# Shaping a minibinder for a Leuconostoc cell wall hydrolase

The target is a cell wall-associated hydrolase (invasion-associated protein) from Leuconostoc, or possibly one domain of it.

Target sequence: MVTLQAADLLFVRNQHDGMDDAIAAATGDYVHVGIVVDETHVIHASPKYGVATQTLAQFLSDSPHPDLYRPEIQKHQAENVIAQAKTYEGLSYNKTFYPDGDGIYCSQLVELAFQGMITFPTQPLHFNDDKQEVSDYWQHYYDKLNVAVPINKPGSNPEAMAKDKNLKFIDKL

The starting binder has 70 residues: QYTFDDVMQLIAEAIAKGGDEERAKKIGQLLWRTRKKFKENKDIYDRVAKALKQGDLDEAIALLEEIERQ

Modelled complex:
């Protein structure tokens, strides 16, 4: 078994609920990401908990069999990643995915935690499926929030993030 | 003059040292919620950074809450 290290990333595949399917239709099979704090703890931004540190066991209970990626950084940089991630702990989840939204979404936490060490690029946000630029799921979602779909606003997503040249795939948990 | 990223780094350093983690997290939350007002409040954010360097977390909180009330 590979040992988890601080600042490792756990990428979660589509769990086939409604939102996961909608995310996957627009971006790809990775739909969530968390940051390893230590061998037994993960910090992540999720709709249910906001920005929160959880035990690895609790994270895996909600998000089974994530893929483990390791950033090419030094140990002291990994400590800074964790410290930076923790400055956001307690904030709500950014449900709108707007760049200026009040909370933080999952890959956005990773962008912020790695600031100064790895720049994860943003790209235009997509909400499409195989038929429409805005899927029925996302149109209904944003109608309930009473805000416009943020098509082409800058953002990140787990699938694109996992492809970053500074990350190395290590194993499946 | 401190940038927004400079102030966030000062909070991260306070957390890494194992100080008053709860107040440091509150400051981080306040910084995030007020970030759209940073450009027009650079003087107050400079005071936040100085308070953080002195370990005066209550002062940093009070300054950021002033911005949030605007």
């Amino acid at each position: 078994m590979v040992t988890l290290q601080a600042a490792d990333l756990l990428f979660v595949r589509n769990q086939h609920d409604g939102m996961d399917d909608a995310i996957a239709a627009a971006t790809g099979d990775y739909v969530h990401v968390g940051i390893v704090v230590d061998e037994t703890h993960v910090i992540h931004a999720s709709p249910k908990y906001g920005v929160a540190t959880q035990t690895l066991a609790q994270f895996l209970s909600d998000s089974p069999h994530p893929d483990l990626y390791r950033p090419e950084i030094q140990k002291h940089q990994a400590e800074n990643v964790i410290a930076q991630a923790k400055t956001y702990e307690g904030l709500s989840y950014n449900k709108t995915f707007y760049p200026d939204g009040d909370g933080i979404y999952c890959s956005q936490l990773v962008e912020l935690a790695f600031q100064g060490m790895i720049t994860f690029p943003t790209q235009p946000l997509h909400f499409n499926d195989d038929k429409q630029e805005v899927s029925d799921y996302w149109q209904h979602y944003y109608d309930k929030l009473n805000v416009a779909v943020p098509i082409n606003k800058p953002g990140s997503n787990p699938e694109a993030m996992a492809k970053d040249k500074n990350l190395k795939f290590i194993d499946k948990l | 003059q401190y940038t927004f990223d400079d102030v966030m780094q000062l909070i991260a350093e306070a957390i890494a040292k194992g100080g008053d983690e709860e107040r440091a997290k509150k400051i981080g939350q306040l910084l995030w919620r007020t970030r759209k007002k940073f450009k027009e409040n650079k003087d107050i954010y400079d005071r936040v950074a100085k308070a953080l360097k002195q370990g005066d977390l209550d002062e940093a909180i009070a300054l950021l809450e002033e911005i949030e009330r605007q």

The site on the target combines helical residues, including Q84, T87, Y88 and L112, with loops at E89 to L91, P99 to I104, and Q115 and G116. Two binder helices lie against it. All structures and effects on binding described here are computed, not measured.

Each mutant is made from the working design, the best so far, and compared with it. Mutations are always in the binder.

## The binder's second helix

What does E21->P do near the start of helix 2? It is predicted to be harmful. Removing E21 should relieve repulsion from the target's E89, yet the mutant finds no reliable binding position. Proline restricts the backbone and may distort the helix.

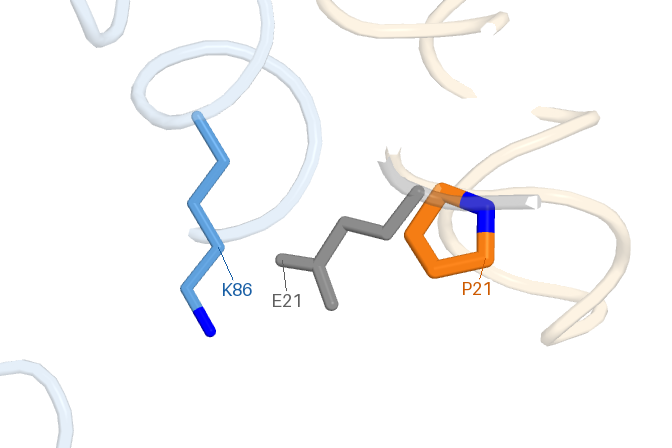
E21->P near target K86, with the old side chain gray, the new one orange and target residues blue. Only one of the repeated predictions is pictured each time, with dashes for its possible hydrogen bonds; the text follows the consensus of the predictions, so the two can differ.

How does W32->Q fare, further along this helix? It is predicted to be very harmful. W32 rests against target Y88, L91, I104 and L112 and hydrogen-bonds to the backbone of D102 and G103. With glutamine, the placement becomes uncertain, probably because a polar amide suits this oily patch poorly.

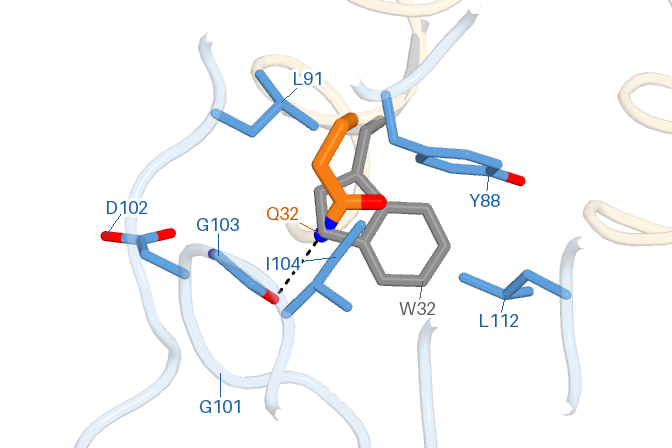
W32->Q with target Y88, L91, I104 and L112.

## Where both helices meet the target

What happens with I11->H in helix 1? The mutation is predicted to be helpful and enters the working design. I11 packs against target T87, whereas histidine only grazes T87 and Y88. Nearby contacts rearrange: binder M8 trades target Y88 for Q115, I15 trades K86 for A83, K25 gains T87, and A12 loses A83. The benefit may come from this reseating more than from histidine's own contacts.

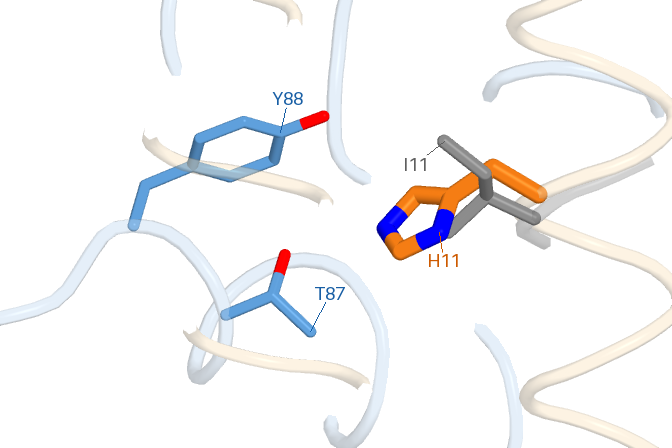
I11->H with target T87 and Y88, the old binder laid onto the new pose.

What about D5->L, early in helix 1? It is predicted to be harmful, and the complex is no longer modelled with confidence. D5 now only brushes target Q115, though it formed a hydrogen bond there in the starting design. Leucine cannot make that bond and may be ill-suited to this polar edge.

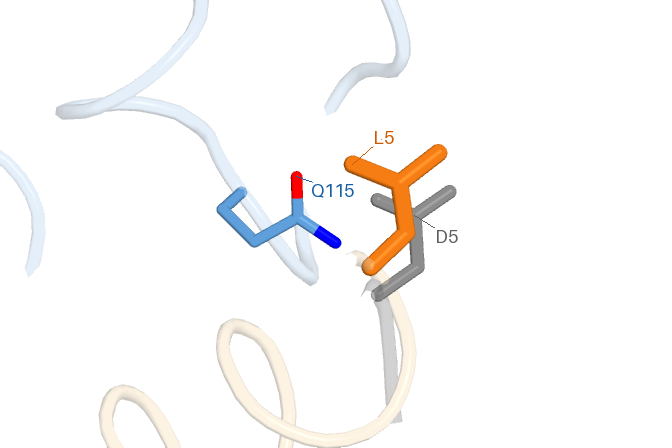
D5->L beside target Q115.

How does helix 2 respond to Q29->F? This mutation is predicted to be strongly harmful. Q29 hydrogen-bonds to the backbone of target E89 and leans on L91. Phenylalanine has no polar group to continue that bond, a likely reason the mutant lacks a dependable pose.

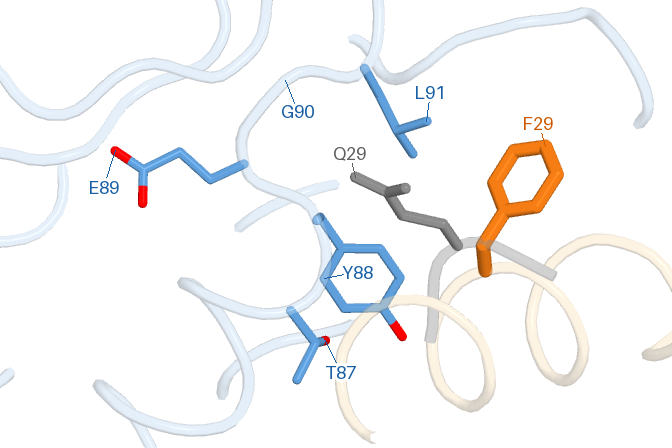
Q29->F with target Y88, E89, G90 and L91.

What follows from the charge reversal R35->E? It is predicted to be harmless but no improvement, so it is not kept. R35 hydrogen-bonds to the backbone of target P99 and G101 and lies against D100. Glutamate makes no lasting contact and the binder sits differently, so a similar outcome need not mean the same interface.

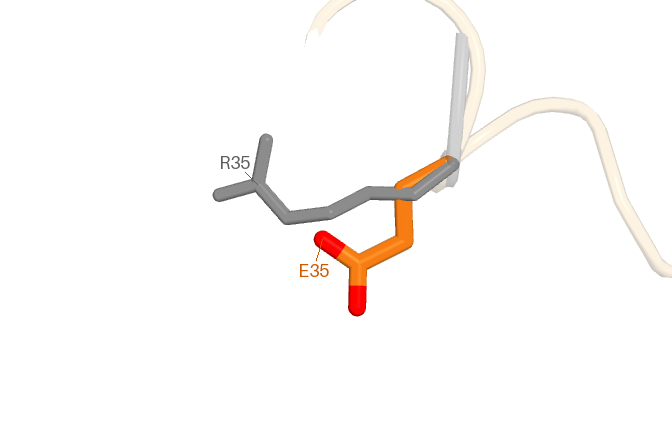
R35->E, the old binder laid onto the new pose, with no target residue close enough to draw.

Does I15->M matter in helix 1? It is predicted to be harmless, and isoleucine stays. I15 covers target A83, Q84 and T87, while methionine just skims E89 in a shifted pose. Binder M8 and M8's helix 2 neighbor W32 gain Y88, and A12 gains T87, perhaps offsetting the loss of M8's contact with Q115 and K25's with T87 and E89.

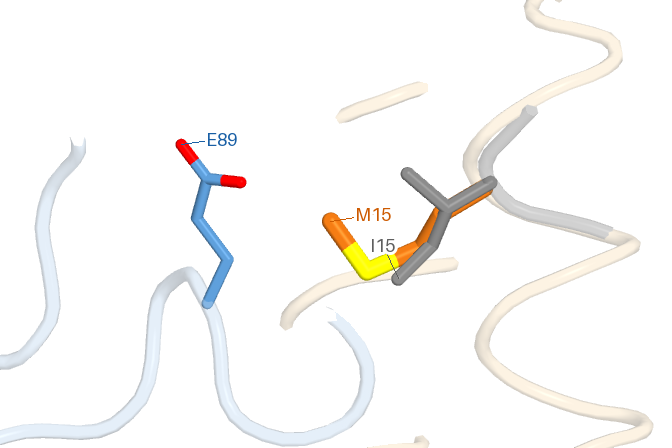
I15->M near target E89, the old binder laid onto the new pose.

And R35->F, back in helix 2? This is predicted to be very harmful, leaving no trustworthy pose. Arginine's bonds to the target's P99 and G101 are impossible for phenylalanine, but glutamate gave them up without penalty. The trouble may therefore be a rigid, nonpolar ring beside a polar loop.

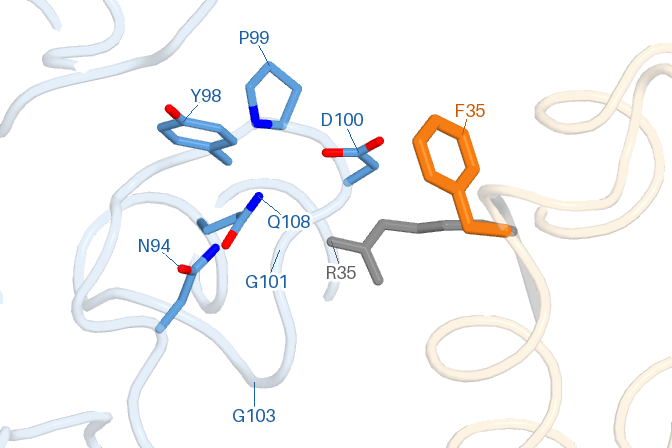
R35->F with target P99, D100, G101 and G103, the mutant laid onto the earlier pose.

## Facing the target's Q84, Y88 and Q115

What does A12->D bring to the middle of helix 1? It is predicted to be severely harmful. The small methyl group of A12 fits against target Q84. Aspartate probably crowds that spot and buries a charge, and the binder no longer settles convincingly.

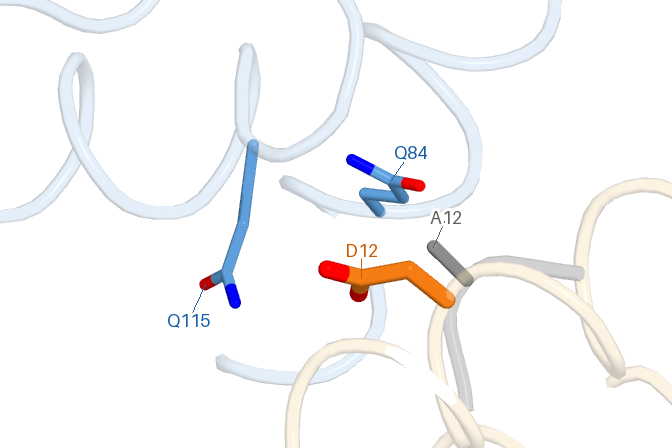
A12->D with target Q84 and Q115.

One turn earlier, what is the effect of M8->Q? It is predicted to be harmless and is not carried forward. Glutamine, similar in length to methionine, preserves the packing against target Q115. Elsewhere, binder Q29 gains a hydrogen bond to the backbone of T87, while W32 loses touch with L91.

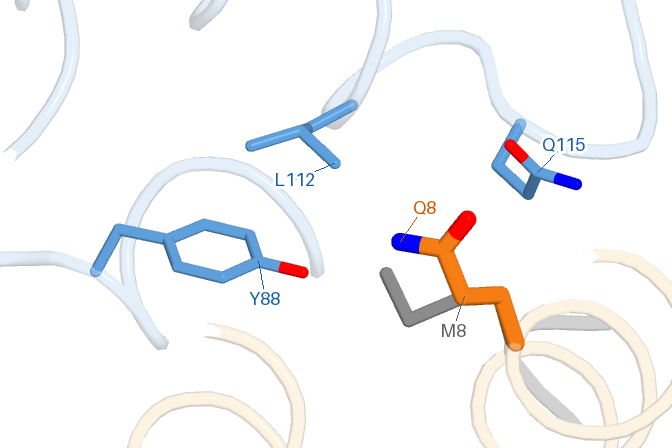
M8->Q with target Y88, L112 and Q115.

How does G28->D turn out in helix 2? The mutation is predicted to be very harmful, and the mutant's position is unresolved. G28 makes only faint contact with target T87 and Y88, but glycine has no side chain to offer. It may be providing the clearance the helix needs, which aspartate would take away.

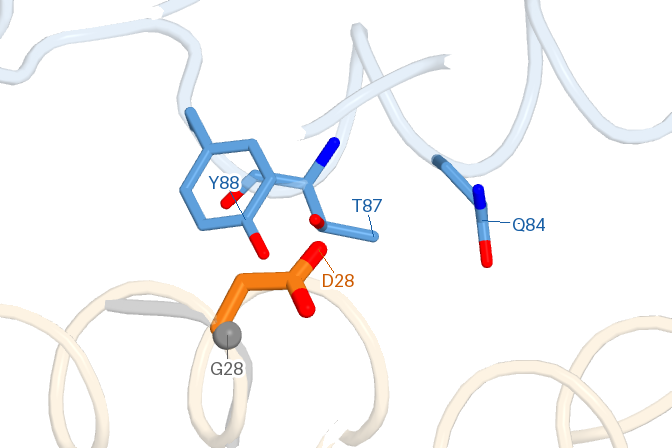
G28->D with target Q84, T87 and Y88, the mutant laid onto the earlier pose.

What comes of M8->L in helix 1? It is predicted to be very helpful and joins the working design. Leucine keeps methionine's contact with target Q115 and adds L112. Binder D5 regains its hydrogen bond to Q115, and A12 now meets that residue too. A branched hydrophobic side chain seems to fit here better than either methionine or glutamine.

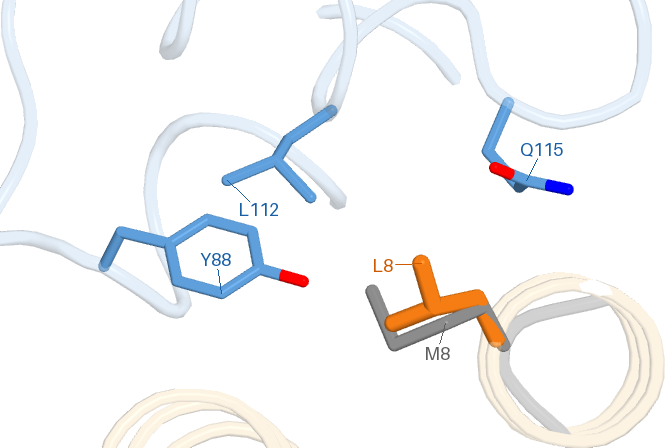
M8->L with target Y88, L112 and Q115.

Next door, what does Q9->Y do? It is predicted to be strongly harmful. Q9 hydrogen-bonds to the backbone of target G116, whereas tyrosine merely rests against that residue. Binder D5 also loses its bond to Q115, and K25 its packing on E89, suggesting that the ring disturbs more than its own position.

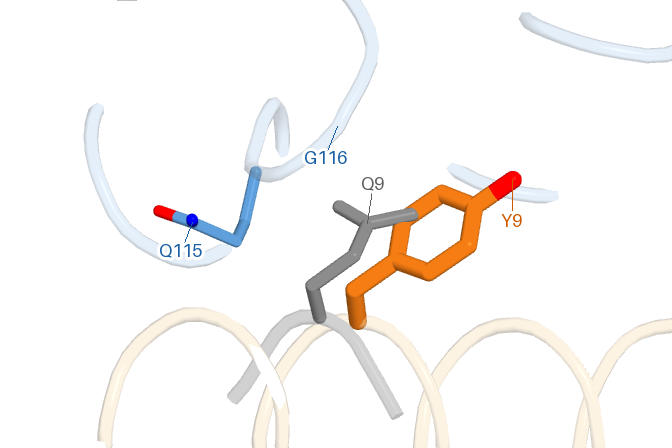
Q9->Y with target Q115 and G116.

## Around the target's Y88 and L91

How does Q29->I fare in helix 2? It is predicted to be very harmful, with no credible pose. Isoleucine might suit target L91, but like phenylalanine it cannot replace glutamine's hydrogen bond to the E89 backbone.

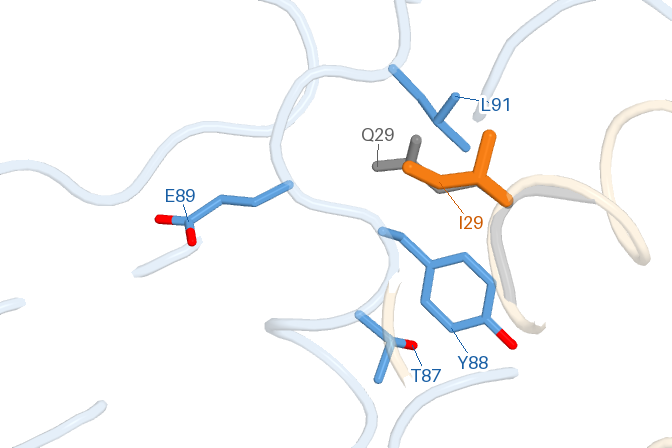
Q29->I with target Y88, E89 and L91, the mutant laid onto the earlier pose.

And Q29->H, at the same position? It is predicted to be helpful, and the working design adopts it. Histidine retains both the bond to target E89 and the contact with L91, and extends its packing to Y88 and G90. Binder K25 also gains a hydrogen bond to the E89 backbone. A ring apparently works here when it can also hydrogen-bond.

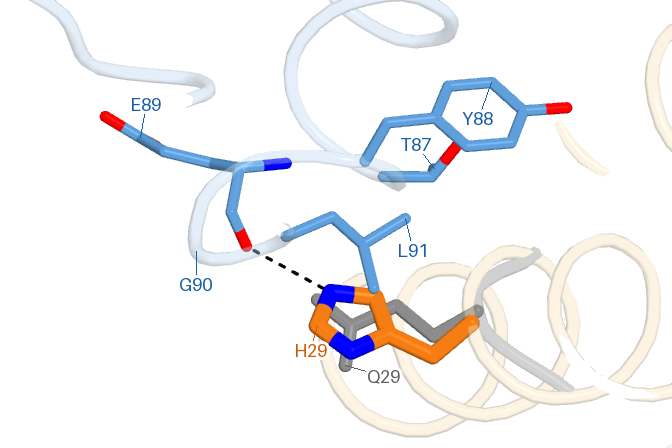
Q29->H with target Y88, E89, G90 and L91.

One turn along, what results from W32->M? The mutation is predicted to be very helpful and is kept. By this stage W32 touches target L91, I104, Q108 and L112 and bonds to the G103 backbone. Methionine gives up Q108 and that bond but gains Y88. Meanwhile, binder R35 picks up a hydrogen bond to the G103 backbone, and Q9 one to Q115. Given the glutamine result, this patch seems to need hydrophobic character more than tryptophan's bulk.

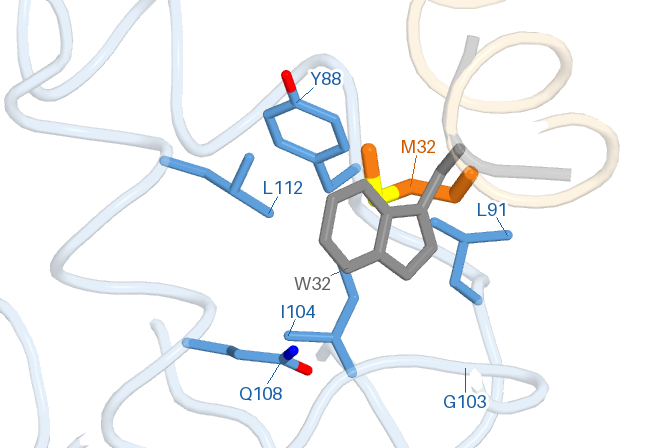
W32->M with target Y88, L91, I104 and L112.

What does H11->D change in helix 1? It is predicted to be harmless, without any gain, so histidine remains. H11 now packs against target T87, while aspartate barely reaches Y88, and binder D5 loses its bond to Q115. The contacts do not explain why these losses cost so little.

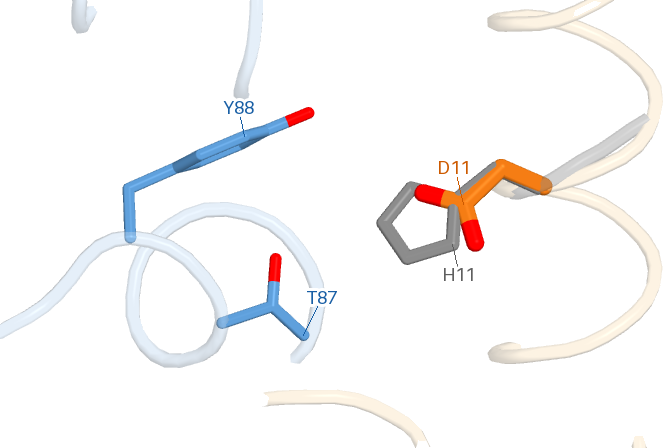
H11->D with target T87 and Y88.

## What this target wants from a binder

The best design carries M8->L, I11->H, Q29->H and W32->M. It is predicted to bind far better than the starting design, with a confidently modelled interface.

Final sequence: QYTFDDVLQLHAEAIAKGGDEERAKKIGHLLMRTRKKFKENKDIYDRVAKALKQGDLDEAIALLEEIERQ

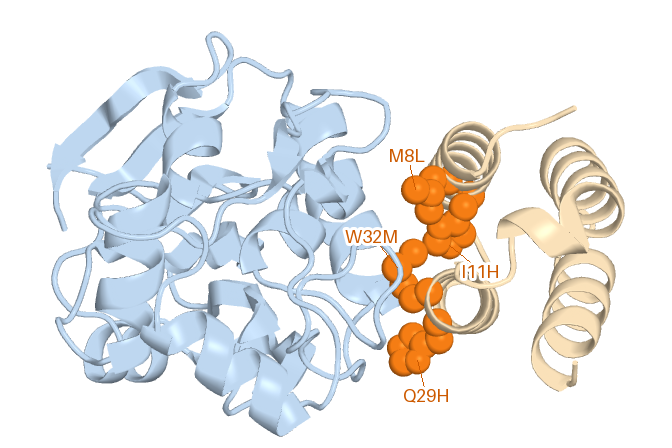
The final complex, with the target pale blue, the binder pale orange and side chains that differ from the start shown as orange spheres.

The predictions favor two medium-sized hydrophobic anchors: leucine at binder position 8, against target L112 and Q115, and methionine at 32, against Y88, L91, I104 and L112. Position 29 needs a side chain that can hydrogen-bond to the target's E89 backbone, with histidine the best of those tried.

Polar residues are favored around these anchors. Binder D5 and Q9 bond to target Q115, Q9 also reaches G116, and R35 engages the backbone of P99, G101 and G103. Position 11 does better with histidine than isoleucine and also tolerates aspartate. Position 15 accepts isoleucine or methionine, though with different poses.

The models argue for keeping binder A12 and G28 small, and against aspartate at either. They also disfavor proline at 21, glutamine at 32, leucine at 5, tyrosine at 9, phenylalanine at 35, and purely nonpolar side chains at 29.